How can a small protein hold on to a β-strand whose surroundings mix oily aromatic rings with charged side chains and polar backbone? That is the problem posed by this site on a bacterial DUF4160 domain-containing protein.

Target sequence: MQKSGLCYEKFVTNEMPMPTVLLLLGWRLFFYANEGSEPIHIHCRKGDMECKFWLNTQSFDIEEAFSFNVTRAEKRVIRKIIFEHFEYIEKQWELFQGGRNEKTRR

Starting minibinder sequence: QRRRRLLRIEFDRELALENGSDDPLEVEVFDDDGNLIARATVEPGDTAVIEIPVEEADVTLTWAGKTDNLSFRGSNLTVILSPEGVEIDSYPPQ

Folding the sequences together gives this model.
Amino acid sequence: MQKSGLCYEKFVTNEMPMPTVLLLLGWRLFFYANEGSEPIHIHCRKGDMECKFWLNTQSFDIEEAFSFNVTRAEKRVIRKIIFEHFEYIEKQWELFQGGRNEKTRR
Amino acid sequence: QRRRRLLRIEFDRELALENGSDDPLEVEVFDDDGNLIARATVEPGDTAVIEIPVEEADVTLTWAGKTDNLSFRGSNLTVILSPEGVEIDSYPPQ
């Protein structure tokens, strides 16, 4: 597995390996390049804090996959950011996946 | 260091702790009550797999003099422990 994302950015391809979806209040929300069929999710990073949430688009809710060193106060902040931008994140995920999945076979 | 898993097999989640350093790592995992639930010496490049008998867990990892808090919910986790930092990967439950 790669270390640090800096080396990754030197390869110019048609795919973004870790596109940033949103930067807000010190939090970076992003996707990894996924070629599988994982459910919609968002990765979040601020300093040494990292977390991942699954988005449930049927119920407009989120489920925590993990959190690493995230304080209680910052978890409230990141959850609020995700809820306030839920539809935007969903749209960006679909654009990112639509360009990747070849689901337009026909 | 091994936990009995027969009592909670249907809720087992895996925490895979890989040693990304060049030295053996002593890794300890504590539950949210402060009880030691796993201890392993992980050789460089090796992985210790700890089975968590509940679907949701809040644990504390101690390794190389560091203390880290890790929460996970219904996902298996792979964690690479290195002097340069920690890498975390997750998979949805099957």

At the start, binder residues N69, S71 and R73 pair backbone to backbone with the target's N69, S67 and A65, while nearby binder side chains meet target F66 and F68. All structures and outcomes here are computed predictions, not measurements.

## Round 1

What does L6F+L7F, in a binder loop, do to the starting design?

Predicted affinity is higher, and this becomes the working design. Neither position touches the target steadily, as leucine or as phenylalanine. Elsewhere, target K52 gains a salt bridge with binder D89 and a backbone hydrogen bond with binder S90, so the benefit may be indirect.

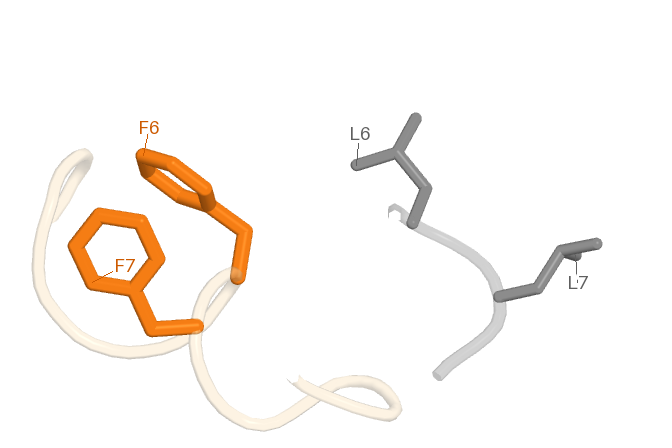
L6F+L7F, with the old binder laid onto the new pose, old side chains gray and new ones orange; target residues, blue in close-ups, are too distant to appear. These views use one predicted model apiece and draw its polar contacts as dashes; the text follows the consensus of the predictions, so the two can differ.

## Round 2

How does the working design respond to R13L+S75V?

It is expected to be a much stronger binder, and both substitutions are kept. Loop residue S75 only grazes target W54, whereas valine rests against target A65, plausibly a better nonpolar match. Strand position 13 has no steady contact either way. The pose shifts and the bonds just gained with target K52 disappear, and neither substitution can take sole credit.

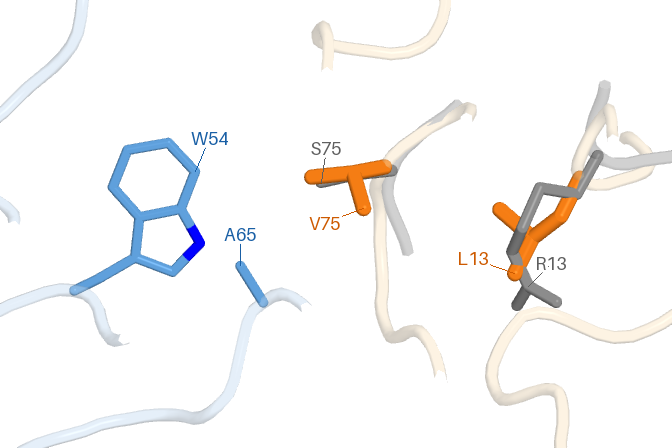
S75V and R13L, with target W54 and A65.

## Round 3

What follows from R73Y+S82D?

The pair is predicted to weaken binding and is dropped. Tyrosine preserves arginine's contact with target E64 and its backbone pairing with A65, while binder position 82 stays out of steady contact. The pose shifts. Losing positive charge near a glutamate may matter, but the contacts do not settle it.

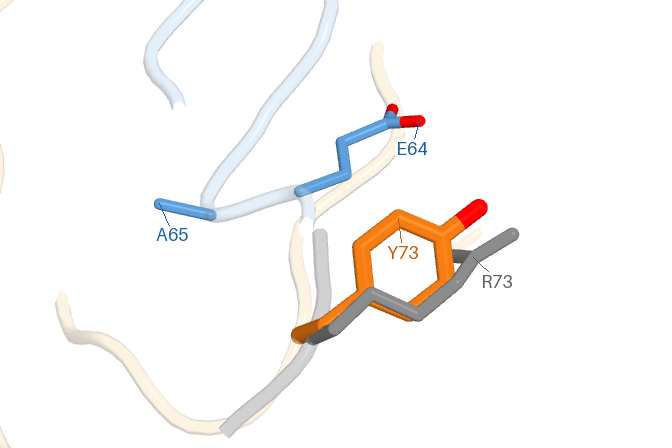
R73Y, with target E64 and A65.

## Round 4

How does L70F+R73K, on the pairing strand, fare?

It is inferior by the score, so the working design stands. Phenylalanine touches target F68, as leucine does. Lysine keeps the backbone pairing but trades contact with target E64 for a salt bridge to E63. Evidently a new salt bridge need not bring a net gain.

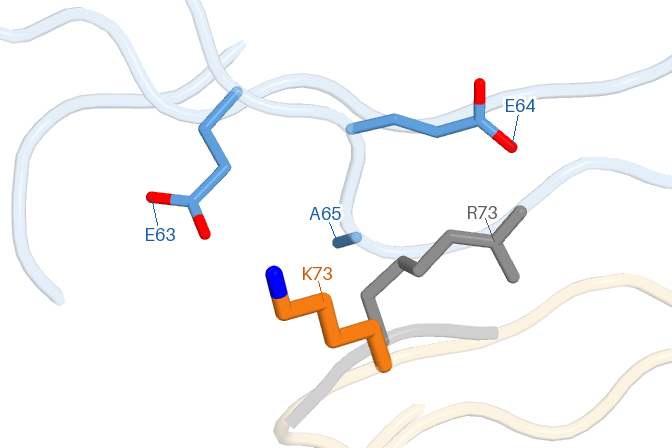
R73K, with target E63, E64 and A65.

## Round 5

What about T67L+F72T, on the same strand?

By the model, this variant is far less likely to bind, and it is discarded. It cannot be placed reliably on the target. Binder T67 has no steady contact to lose, but F72 lies against target F66, making loss of that ring the likelier cause.

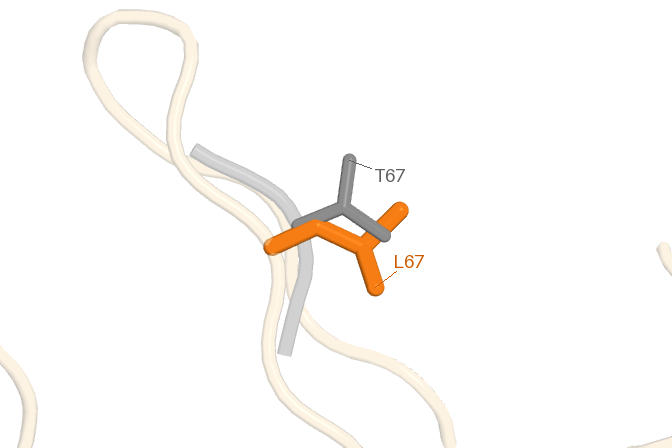
T67L laid onto the earlier pose, with no target residue near enough to draw.

## Round 6

Where does S71H+V86W lead?

Predicted affinity is much lower, and neither substitution stays. Histidine retains the backbone pairing with target S67 and adds a hydrogen bond to E64. Tryptophan keeps valine's contact with target F68 and also reaches R45 and D48. The pose shifts, suggesting that the added bulk disturbs the fit despite the new contacts.

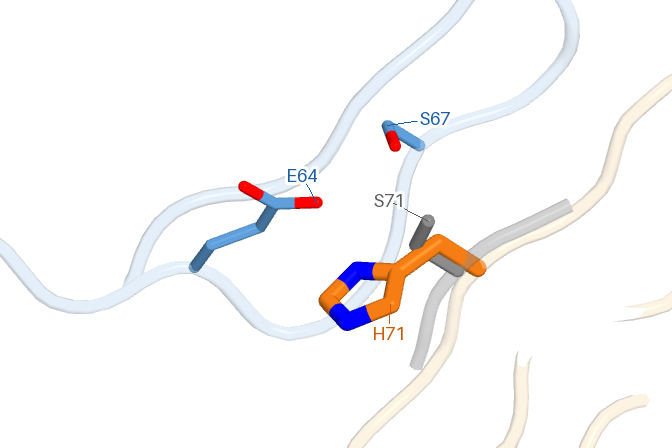
S71H, with target E64 and S67.

## Round 7

What is the effect of N69Y+Y91T?

Predicted affinity is about the same, and the working design is retained. Tyrosine keeps the hydrogen bonds to target N69, probably because they rely on backbone atoms. Binder strand position 91 makes no steady contact in either form.

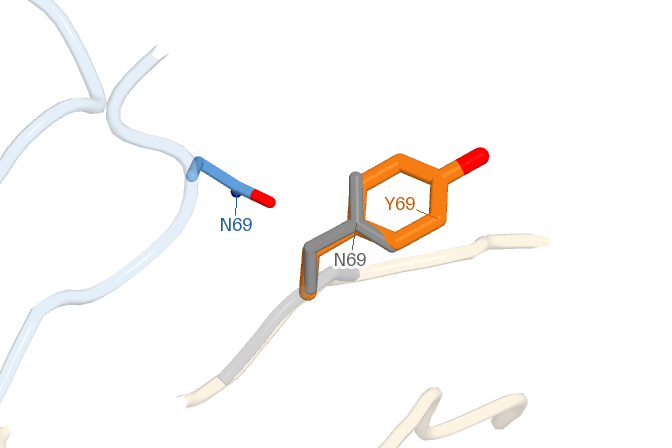
N69Y, with the target's N69.

## Round 8

How does L70T+I88Y compare?

It is expected to be a far weaker binder and is set aside. In the working design, L70 meets target F68, and strand residue I88 spans target F66 and F68. The variant has no dependable pose, perhaps because a smaller polar group and a bulky phenol fit those rings poorly.

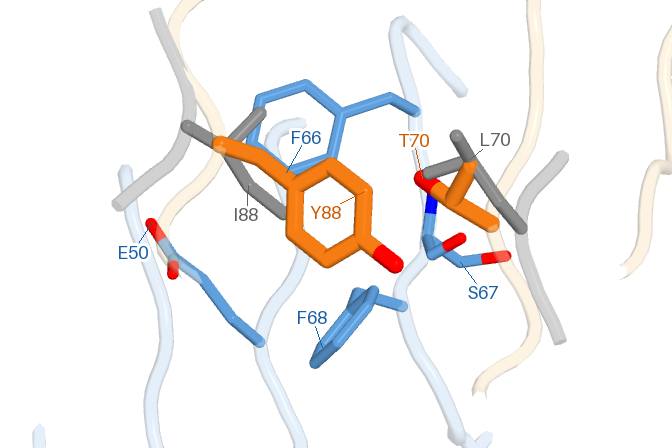
I88Y and L70T laid onto the earlier pose, with target E50, F66, S67 and F68.

## Round 9

What happens with F72V+I88R?

Binding is predicted to weaken sharply, so the pair is dropped. Both original side chains touch target F66, and I88 also meets target F68. No trustworthy complex emerges. Valine would cover less surface, and arginine would bring charge into a nonpolar contact.

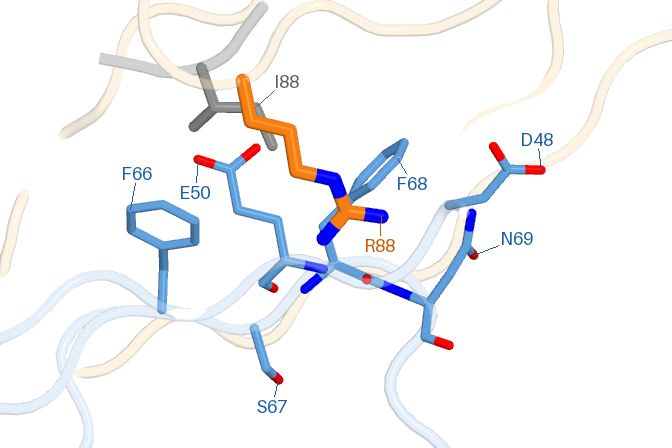
I88R laid onto the earlier pose, with target D48, E50, F66, S67, F68 and N69.

## Round 10

What does N69L+L77Q do?

The result is far inferior by the score and is not kept. Its placement is uncertain. Binder position 69, which bonds to target N69, accepts tyrosine in round 7, so suspicion falls on polar glutamine replacing the strand leucine against target F66.

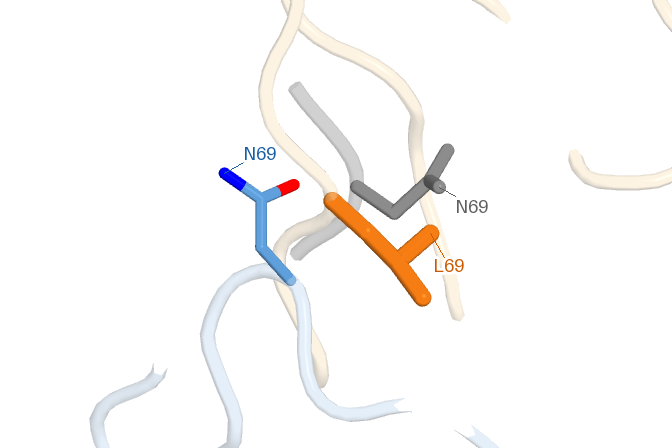
N69L laid onto the earlier pose, with target N69.

## Round 11

How does L70S+R73Y turn out?

Predicted affinity falls steeply, leaving the working design in place. The model finds no convincing pose. R73Y, beside target E64, also appears in the milder loss of round 3, which hints that serine's poor cover for target F68 adds to the cost.

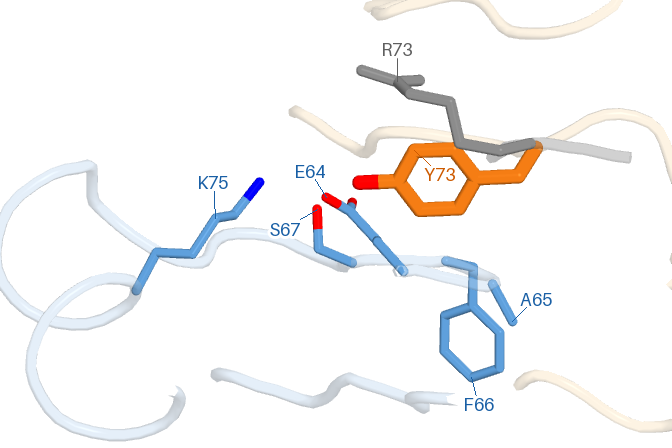
R73Y laid onto the earlier pose, with target E64, A65, F66, S67 and K75.

## Round 12

What comes of F72L+V75L?

The model makes binding much less likely, and the pair is rejected. The original residues touch target F66 and A65 respectively, while the variant's contacts cannot be read reliably. Both replacements are nonpolar, so shape seems to matter as well as oiliness.

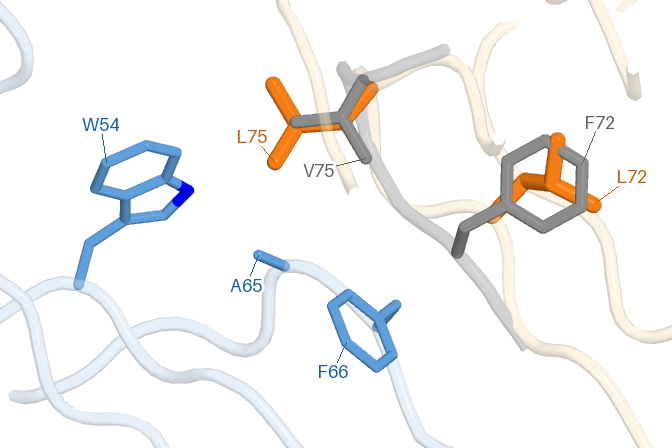
V75L and F72L laid onto the earlier pose, with target W54, A65 and F66.

## Round 13

How does V86F+I88Y, within one binder strand, perform?

A much weaker binder is expected, and it is not adopted. Both branched side chains originally meet target F68, and with rings in their place the pose becomes doubtful. Crowding is a plausible reason, consistent with rounds 6 and 8.

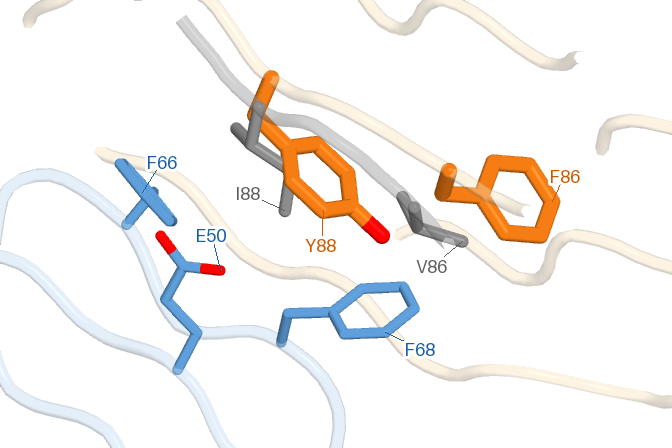
I88Y and V86F, with target E50, F66 and F68.

## Round 14

What results from D68F+L77F?

Predicted affinity is far lower, so neither is retained. Binder D68, on the pairing strand, touches target F68 and hydrogen-bonds to target N69, while binder L77 meets target F66. The variant cannot be positioned with confidence, possibly through losing that bond or overfilling the interface.

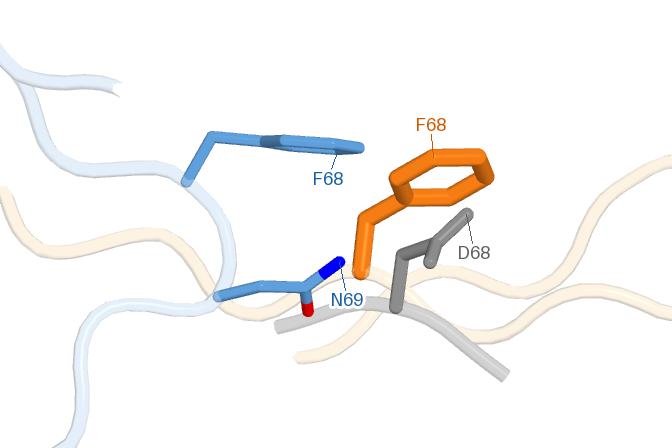
D68F laid onto the earlier pose, with target F68 and N69.

## Round 15

And F72H+V86T?

These substitutions are predicted to weaken binding greatly and are left behind. No reliable arrangement is found. Histidine keeps a ring and threonine keeps valine's branching, but both would put polar atoms against target F66 or F68, where they may lack hydrogen-bond partners.

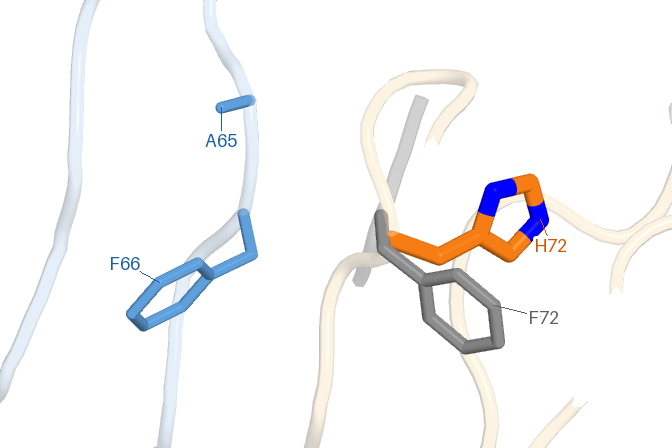
F72H laid onto the earlier pose, with target A65 and F66.

## Round 16

What does L77I+S90L bring?

By the score it is greatly inferior, and it is not carried forward. Its pose is unresolved. Both original residues touch target F66, and strand residue S90 also hydrogen-bonds to target K52. Leucine's side chain cannot make that bond, and isoleucine's different branching may also fit poorly.

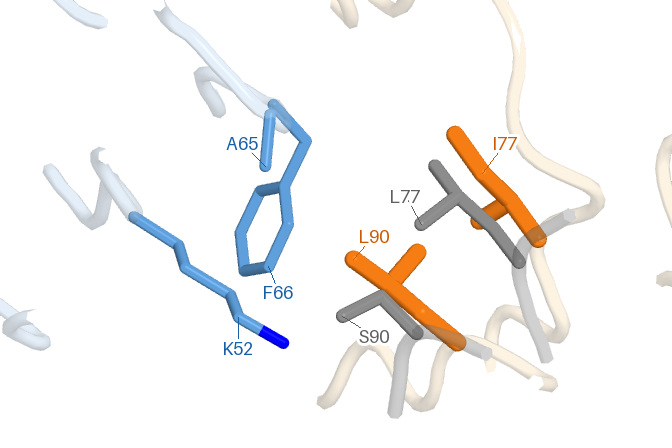
S90L and L77I laid onto the earlier pose, with target K52, A65 and F66.

## What the target wants

The best design overall carries L6F+L7F+R13L+S75V and is expected to be a much stronger binder than the start, with a confidently predicted interface.

Final sequence: QRRRRFFRIEFDLELALENGSDDPLEVEVFDDDGNLIARATVEPGDTAVIEIPVEEADVTLTWAGKTDNLSFRGVNLTVILSPEGVEIDSYPPQ

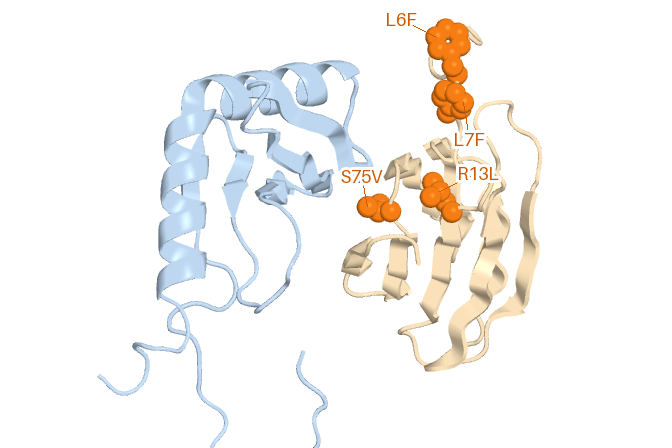
The whole final complex, with the target pale blue, the binder pale orange and side chains that differ from the start as orange spheres.

The predictions favor a binder strand that pairs with the target's backbone through positions 69, 71 and 73, supported by closely fitted nonpolar side chains. Binder F72 and L77 cover target F66, binder L70 and V86 cover target F68, and I88 bridges the rings. At the margins, the favored design has a small nonpolar V75 against target A65, R73 beside target E64, and polar D68 and S90 bonding to target N69 and K52. Binder position 69 appears to tolerate tyrosine.

The predictions argue against shrinking the nonpolar core, making it polar or charged, or forcing larger rings into it. Because substitutions come in pairs, each single-position preference remains an inference, but every variant that alters binder position 70, 72, 77, 86 or 88 has lower predicted affinity.